The target is YlxP-like protein, from Bacillota.

Target sequence: MYVGVQEVTGRVIGSSSLKDKRRVIQSGLTRIKNKFNLSVAEVGHQDDRQWTTLAMAGVGSDKSIVEKELRGALRLLEETDGLMILDTDVTFV

Starting nanobody, numbered sequentially rather than by an antibody scheme: QLQLVESGGGLVQAGGSMRLSCAASRNVYGDSVGWHRQAPGKQRELVAKIREDITYYADSVKGRFTISRDNTKNTVYLQMNSLKVEDTAVYYCAARDYDELRRYWGQGTQVTVSS

Here is the predicted structure of the unmutated complex.
Amino acid sequence: MYVGVQEVTGRVIGSSSLKDKRRVIQSGLTRIKNKFNLSVAEVGHQDDRQWTTLAMAGVGSDKSIVEKELRGALRLLEETDGLMILDTDVTFV
Amino acid sequence: QLQLVESGGGLVQAGGSMRLSCAASRNVYGDSVGWHRQAPGKQRELVAKIREDITYYADSVKGRFTISRDNTKNTVYLQMNSLKVEDTAVYYCAARDYDELRRYWGQGTQVTVSS
Repeated sequence: MYVGVQEVTGRVIGSSSLKDKRRVIQSGLTRIKNKFNLSVAEVGHQDDRQWTTLAMAGVGSDKSIVEKELRGALRLLEETDGLMILDTDVTFV
Repeated sequence: QLQLVESGGGLVQAGGSMRLSCAASRNVYGDSVGWHRQAPGKQRELVAKIREDITYYADSVKGRFTISRDNTKNTVYLQMNSLKVEDTAVYYCAARDYDELRRYWGQGTQVTVSS
């Protein structure tokens, strides 16, 4: 059994309010939930108007499949309008 | 395979300036590249990161340190101004390739700030 966790640090570009940031973030989270078998949430910078920390976790019997899911979710975030990804960290527990 | 080589460290008096360089073995424009530091007896901490046009700084260095890059030389810089004794540490360059799930580290360069 493999559990993979990816933590993503990003910046919402052009946001003029915390409400605008949260709308961009929720859109990205919803698309990940619709496409991948991952649990996902904003876990840091929730009250910051520009910065966000997102986390996602996948479980599976094959480590490479979990890695593919995490990489696919990262790419989806990189394609999200108004969101730029600064860095990621991946840990298997 | 990515190799990172730090340079530019040494001894400097408090209030002084120093520039660190991190030479990468390939183009790192699309990667997250950053500087971490570890003082004796402390955990390694993030100092600054850069990816494309985005920079991030730890609160302890905002306004004093500037991260930048020269893509023609595959090099990332850390300009450190108004140095304090508490900035004394080994400084490490690190990079994350977004096509890979691993982070690459340099060997580190010592920065010593004397009063």

Every structure and effect on binding here is a computed estimate, plausible but not measured.

## Round 1: Positions 51 and 96

Q: What happens if we swap the binder's arginine 51 and arginine 96 to phenylalanine? Arg51, in CDR2, forms a salt bridge with target Glu78, hydrogen-bonds to the Ile85 backbone and touches Leu86. Arg96, in CDR3, hydrogen-bonds to target Thr88.

A: The pair is predicted to be very harmful, so the starting design remains the current lead. The variant cannot be placed reliably on the target. Lost polar contacts may be responsible, but this round cannot separate the swaps.

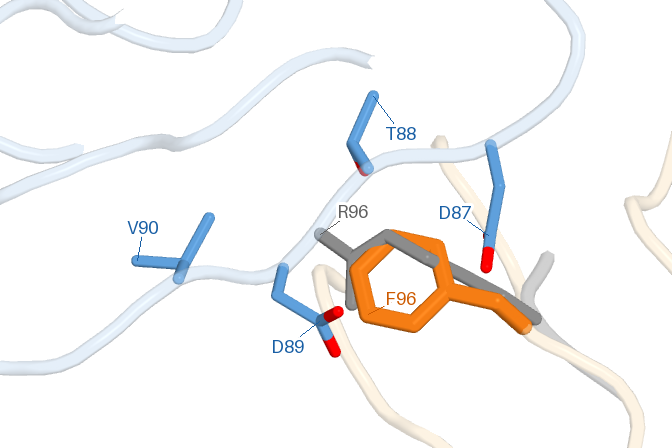
Arginine 96 to phenylalanine, overlaid on the earlier pose, with the old side chain gray, the new one orange, and target Asp87, Thr88, Asp89 and Val90 blue. Each close-up shows one of several predicted models, with close polar atoms joined by dashes; the text follows the consensus of the predictions, so the two can differ.

## Round 2: Positions 54 and 101

Q: How about isoleucine 54 to leucine with leucine 101 to tyrosine? Binder Ile54 rests against target Trp51, Met84 and Leu86, while binder Leu101 meets target Glu67 and Val90.

A: The calculation favors this pair, and both swaps enter the current lead. Leu54 keeps the old partners and adds target Arg11. Tyr101 hydrogen-bonds to target Gln6 and lies against Arg71, Leu74 and Val90. Either a better leucine fit or the ring's longer reach could explain the gain.

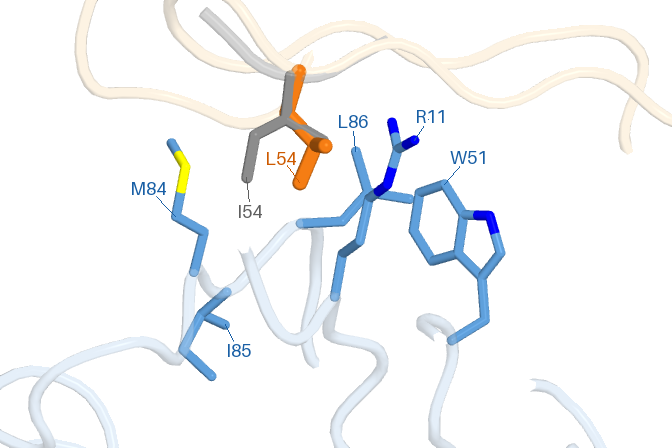
Isoleucine 54 to leucine, beside target Arg11, Trp51, Met84 and Leu86.

## Round 3: Position 98

Q: Binder Tyr98 touches target Leu74, Glu78 and Thr88 and hydrogen-bonds to the Asp87 backbone. What does tyrosine 98 to aspartate do?

A: It is predicted to be harmless, and the lead stands. Asp98 loses the ring's contacts and sits near the like charge of target Glu78, but its backbone hydrogen-bonds to target Arg71, which may compensate.

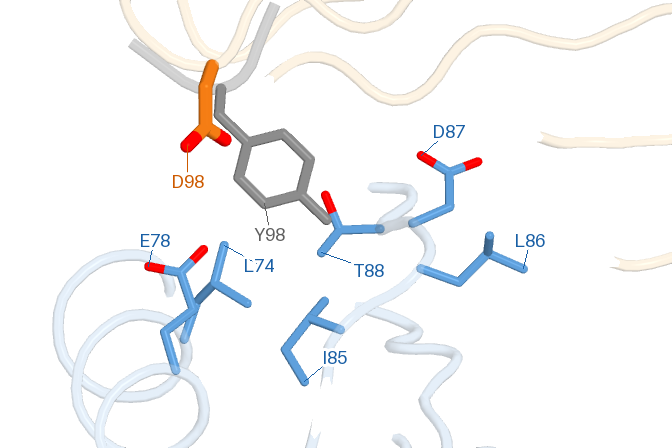
Tyrosine 98 to aspartate, near target Leu74, Glu78, Asp87 and Thr88.

## Round 4: Positions 32 and 51

Q: Binder Ser32, in CDR1, hydrogen-bonds to target Asp87 and the Leu86 backbone, and binder Arg51 pairs with target Glu78. What follows from serine 32 to histidine plus arginine 51 to histidine?

A: The calculation strongly disfavors them, and neither is kept. No dependable complex emerges. Histidine may be too bulky for the serine's place, too short and weakly charged for the arginine's, or both.

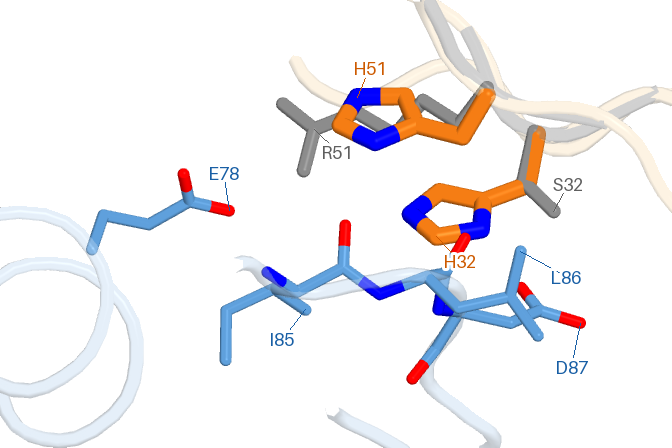
Serine 32 and arginine 51 to histidine, overlaid on the earlier pose beside target Glu78, Ile85, Leu86 and Asp87.

## Round 5: Position 54

Q: Binder Leu54 contacts target Arg11, Trp51, Met84 and Leu86. How does leucine 54 to valine fare?

A: It is predicted to be harmful, so leucine stays. Val54 retains only target Met84 and Leu86, although binder Arg51 now also touches that methionine. Valine is probably too short to span the patch.

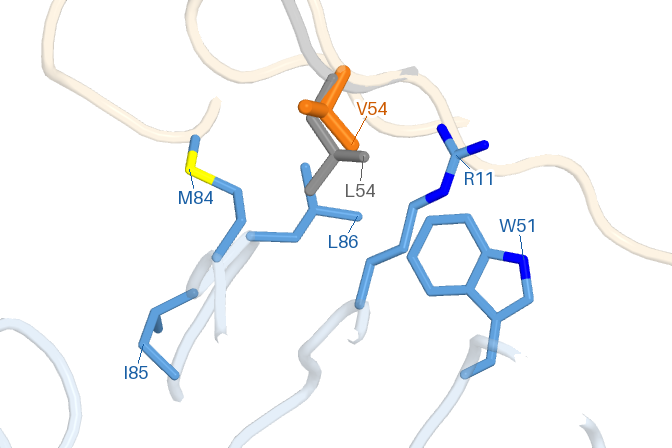
Leucine 54 to valine, with target Arg11, Trp51, Met84 and Leu86.

## Round 6: Position 100

Q: Binder Glu100 only grazes target Arg71. What should we expect from glutamate 100 to aspartate?

A: The calculation is indifferent, and the lead is unchanged. Asp100 keeps the same charge and the same faint contact, suggesting that length matters little here.

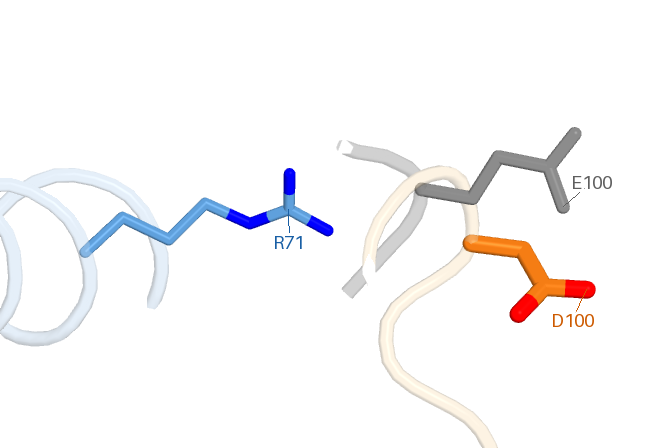
Glutamate 100 to aspartate, near target Arg71.

## Round 7: Position 101

Q: Binder Tyr101 hydrogen-bonds to target Gln6 and leans on Arg71, Leu74 and Val90. What about tyrosine 101 to methionine?

A: The swap comes out as harmless in the prediction, but is not adopted. Met101 lies against target Glu67, Leu70, Arg71 and Val90. Its flexible chain may recover along the helix what it gives up in hydrogen bonding.

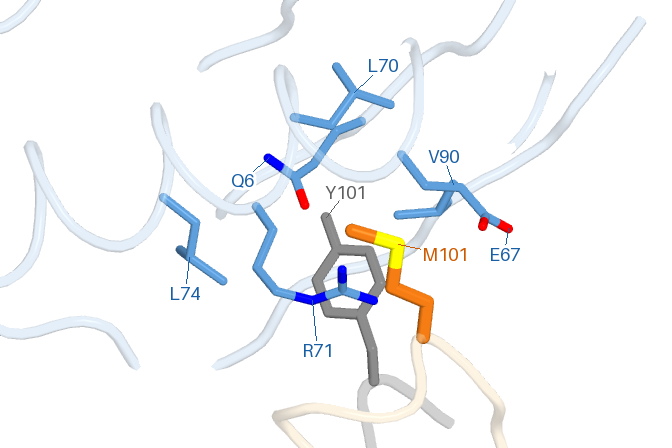
Tyrosine 101 to methionine, among target Gln6, Glu67, Leu70, Arg71, Leu74 and Val90.

## Round 8: Positions 32 and 98

Q: Suppose we combine serine 32 to leucine with tyrosine 98 to phenylalanine. The serine hydrogen-bonds to target Leu86 and Asp87, and the tyrosine to the Asp87 backbone. Which way does it go?

A: The combination is predicted to be very harmful and is dropped. With no trustworthy placement of the binder, there are no new contacts to read. Crowding by leucine is one possibility, though this pair alone cannot establish it.

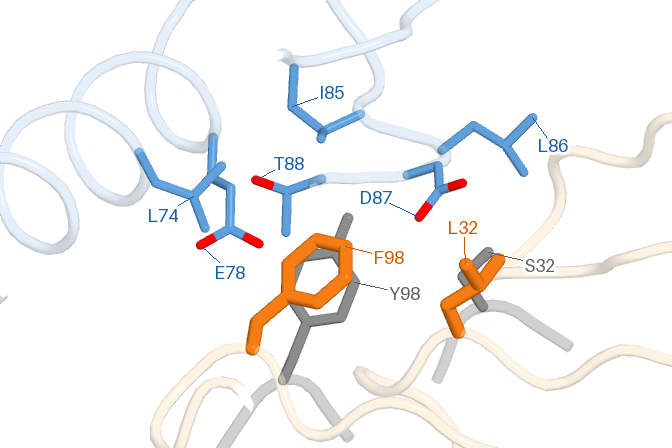
Tyrosine 98 to phenylalanine and serine 32 to leucine, with target Leu74, Glu78, Leu86 and Asp87.

## Round 9: Position 98

Q: The ring of binder Tyr98 lies against target Leu74, Glu78 and Thr88. What comes of tyrosine 98 to serine?

A: The prediction hardly moves, and the lead keeps tyrosine. Ser98 makes no lasting contact with the target, so the tyrosine seems to bring little net benefit despite its contacts.

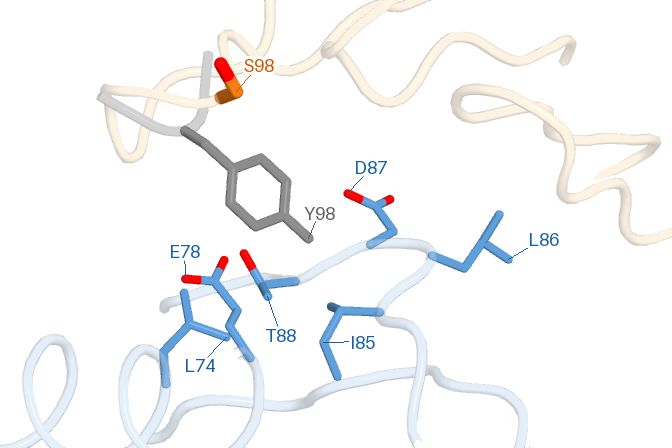
Tyrosine 98 to serine, near target Leu74, Glu78 and Thr88.

## Round 10: Position 50

Q: Binder Ile50 just brushes target Leu86. Does isoleucine 50 to methionine matter?

A: It is predicted to be harmless, leaving the lead as it is. Met50 brushes the same residue, so this position probably contributes little directly to the interface.

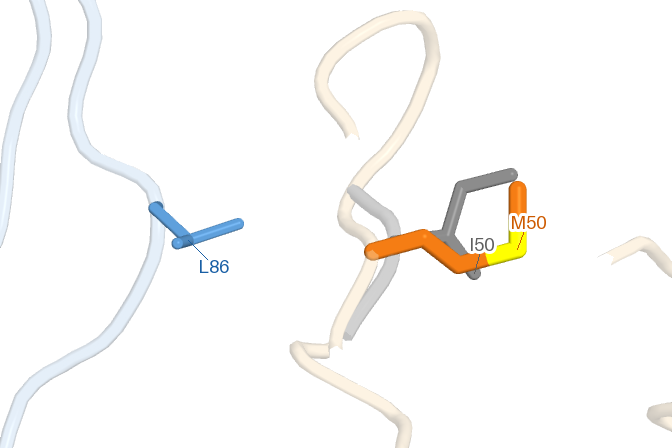
Isoleucine 50 to methionine, beside target Leu86.

## Round 11: Positions 54 and 56

Q: Binder Leu54 and Tyr56 both touch target Trp51 and Leu86, and the leucine also reaches Arg11 and Met84. What of leucine 54 to asparagine with tyrosine 56 to phenylalanine?

A: This pair is heavily disfavored by the calculation and is discarded. The binder finds no convincing position. Polar asparagine may suit the greasy patch poorly, although the lost tyrosine hydroxyl could also matter.

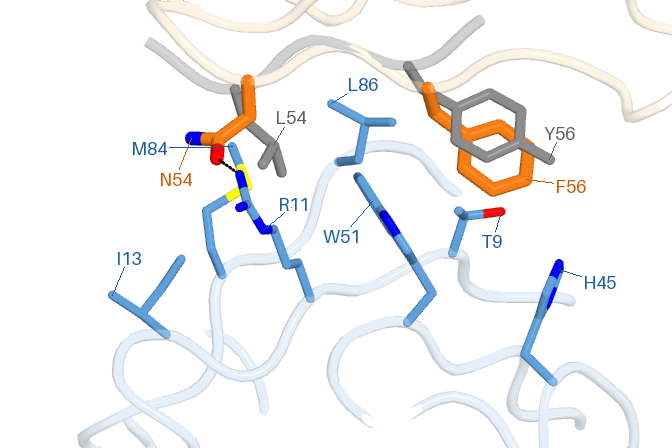
Leucine 54 to asparagine and tyrosine 56 to phenylalanine, with target Arg11, His45, Trp51, Met84 and Leu86.

## Round 12: Positions 32 and 101

Q: Binder Ser32 hydrogen-bonds to target Leu86 and Asp87, and binder Tyr101 to target Gln6. How do serine 32 to asparagine and tyrosine 101 to glutamine perform together?

A: They are predicted to be very harmful, and the lead holds. The arrangement of the complex becomes uncertain. Asparagine may not fit the serine's space, or glutamine may lack the nonpolar surface that leucine, tyrosine and methionine offer at 101.

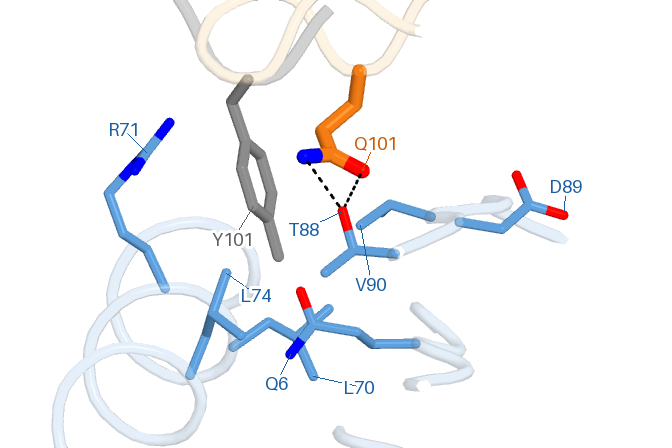
Tyrosine 101 to glutamine, among target Gln6, Arg71, Leu74 and Val90.

## Round 13: Position 56

Q: Binder Tyr56 sits against target Trp51 and Leu86. What if we swap tyrosine 56 to leucine?

A: The calculation finds it harmless, though the lead retains tyrosine. Leu56 touches the same residues, while binder Leu54 loses contact with target Trp51. A sizeable aliphatic group can apparently stand in for the ring.

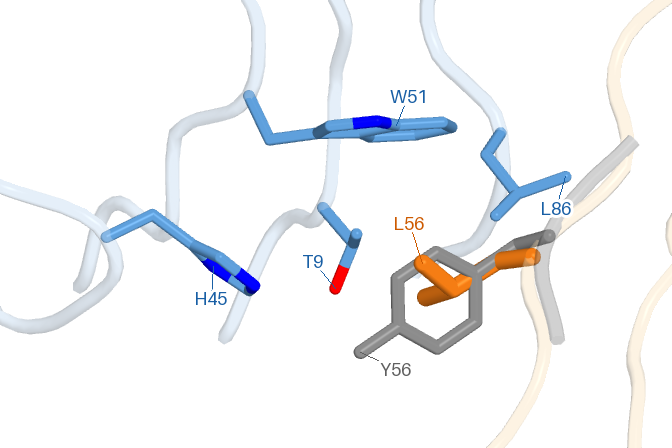
Tyrosine 56 to leucine, near target His45, Trp51 and Leu86.

## Round 14: Position 56

Q: And tyrosine 56 to threonine, at that same contact with target Trp51 and Leu86?

A: Here the predicted harm is large, so tyrosine stays. The binder no longer settles into a reliable pose. Small, polar threonine probably cannot cover the surface that tyrosine and leucine both reach.

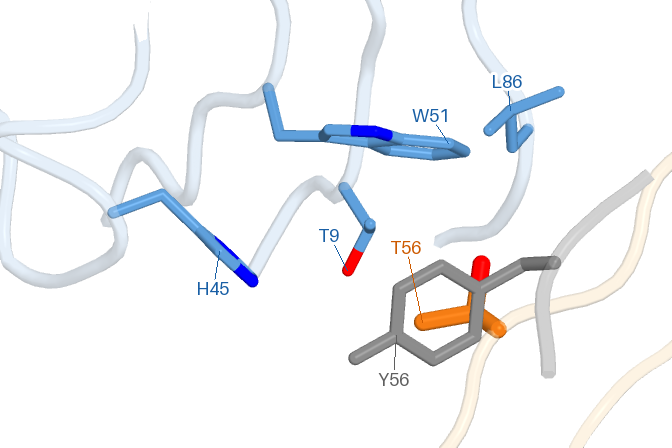
Tyrosine 56 to threonine, near target His45, Trp51 and Leu86.

## Round 15: Position 98

Q: Binder Tyr98 meets target Leu74, Glu78 and Thr88 and hydrogen-bonds to the Asp87 backbone. What does tyrosine 98 to phenylalanine do alone?

A: It is predicted to be helpful and joins the current lead. Phe98 nestles against target Leu74, Ile85, Asp87 and Thr88, and binder Tyr101 gains contact with target Glu67. Without a hydroxyl to accommodate, the ring may sit better between helix and strand. This also points to serine 32 to leucine as the damaging swap in round 8.

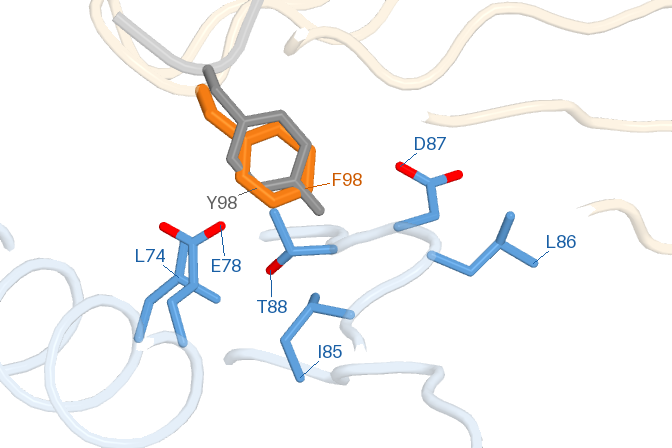
Tyrosine 98 to phenylalanine, with target Leu74, Ile85, Asp87 and Thr88.

## Round 16: Position 51

Q: Binder Arg51 engages target Glu78, Leu86 and the Ile85 backbone. What is the effect of arginine 51 to glutamate?

A: The calculation strongly disfavors it, and arginine remains. No credible complex is predicted. The likely cause is that glutamate repels target Glu78 and cannot donate the hydrogen bond to the backbone.

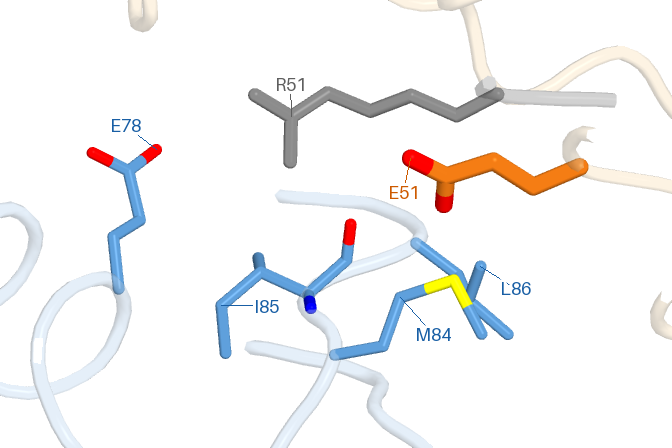
Arginine 51 to glutamate, beside target Glu78, Met84, Ile85 and Leu86.

## Round 17: Positions 32 and 51

Q: Binder Ser32 hydrogen-bonds to the backbone of target Leu86, and binder Arg51 bridges to target Glu78. Where do serine 32 to alanine and arginine 51 to lysine take us?

A: The pair is predicted to be harmful and is set aside. Ala32 touches target Asp87 but loses the hydrogen bond. Lys51 keeps the contacts with target Ile85 and Leu86 but loses the salt bridge. Either loss could account for the decline.

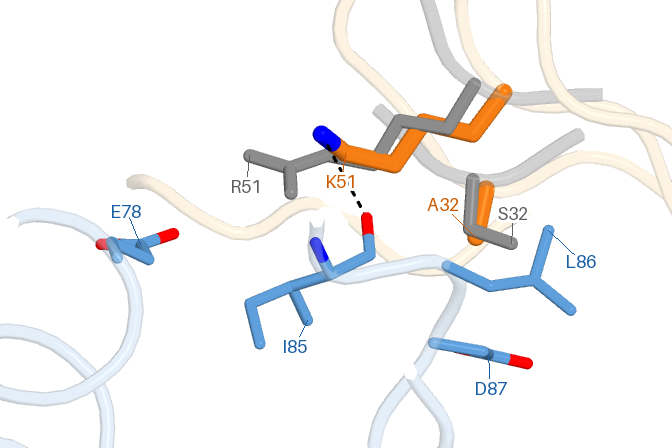
Arginine 51 to lysine and serine 32 to alanine, with target Glu78, Ile85, Leu86 and Asp87.

## Round 18: Position 99

Q: The backbone of binder Asp99 hydrogen-bonds to target Arg71. What happens with aspartate 99 to glutamate?

A: The swap is predicted to be harmless, and the lead keeps aspartate. Glu99 makes the same bond, presumably because a backbone contact depends little on side-chain length.

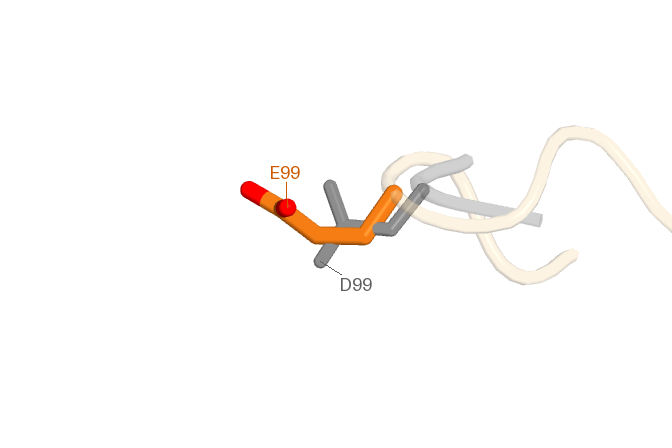
Aspartate 99 to glutamate, with no target residue near enough to be drawn.

## Round 19: Position 96

Q: Binder Arg96 lies against target Thr88 and hydrogen-bonds to its backbone. How does arginine 96 to phenylalanine fare by itself?

A: The calculation strongly favors it, and it enters the lead. Phe96 touches target Thr88 without the hydrogen bond, and binder Tyr101 gains packing against target Gln6 and Leu74. Meanwhile binder Phe98 loses target Thr88, and binder Arg103 loses its salt bridge to target Asp89. CDR3 may settle more comfortably, but these contacts do not explain so large a gain. The result suggests that position 51 caused the harm in round 1, although the surrounding sequence differs.

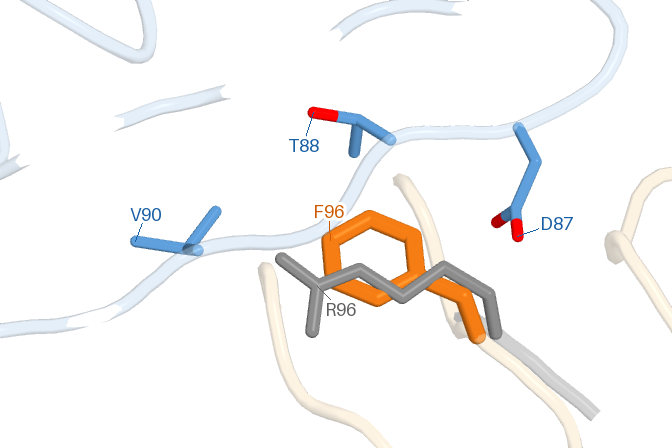
Arginine 96 to phenylalanine, near target Asp87, Thr88 and Val90.

## The overall best design

The best design carries isoleucine 54 to leucine, arginine 96 to phenylalanine, tyrosine 98 to phenylalanine and leucine 101 to tyrosine. The calculation greatly favors it over the start and models its interface with confidence.

Final sequence: QLQLVESGGGLVQAGGSMRLSCAASRNVYGDSVGWHRQAPGKQRELVAKIREDLTYYADSVKGRFTISRDNTKNTVYLQMNSLKVEDTAVYYCAAFDFDEYRRYWGQGTQVTVSS

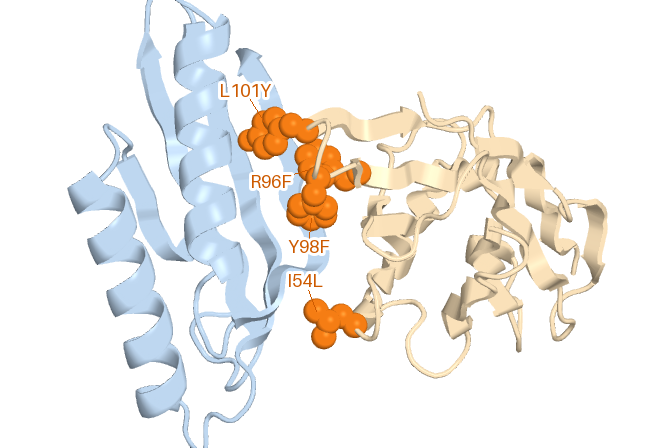
The whole final complex, with the target pale blue, the binder pale orange and the side chains that differ from the start as orange spheres.

## What this target wants

The predictions favor a binder that holds the target's strand from Ile85 to Thr88 with polar contacts. Binder Arg51 bonds to that backbone and pairs with target Glu78, while binder Ser32 bonds to target Leu86 and Asp87. Every variant altering either is disfavored, although most carry a second swap. Binder Lys49 and Arg103, never varied, form salt bridges with target Asp87.

Around this core, the predictions favor nonpolar bulk: leucine at binder position 54 and tyrosine or leucine at 56, by target Trp51 and Leu86; phenylalanine at 96, on target Thr88; phenylalanine at 98, by target Leu74 and Ile85; and tyrosine or methionine at 101, between the target's helix and Val90. Binder positions 50, 99 and 100 tolerate conservative swaps without gain.

The predictions argue against a negative charge at binder position 51, a bulky side chain at 32, and short side chains such as valine at 54 or threonine at 56.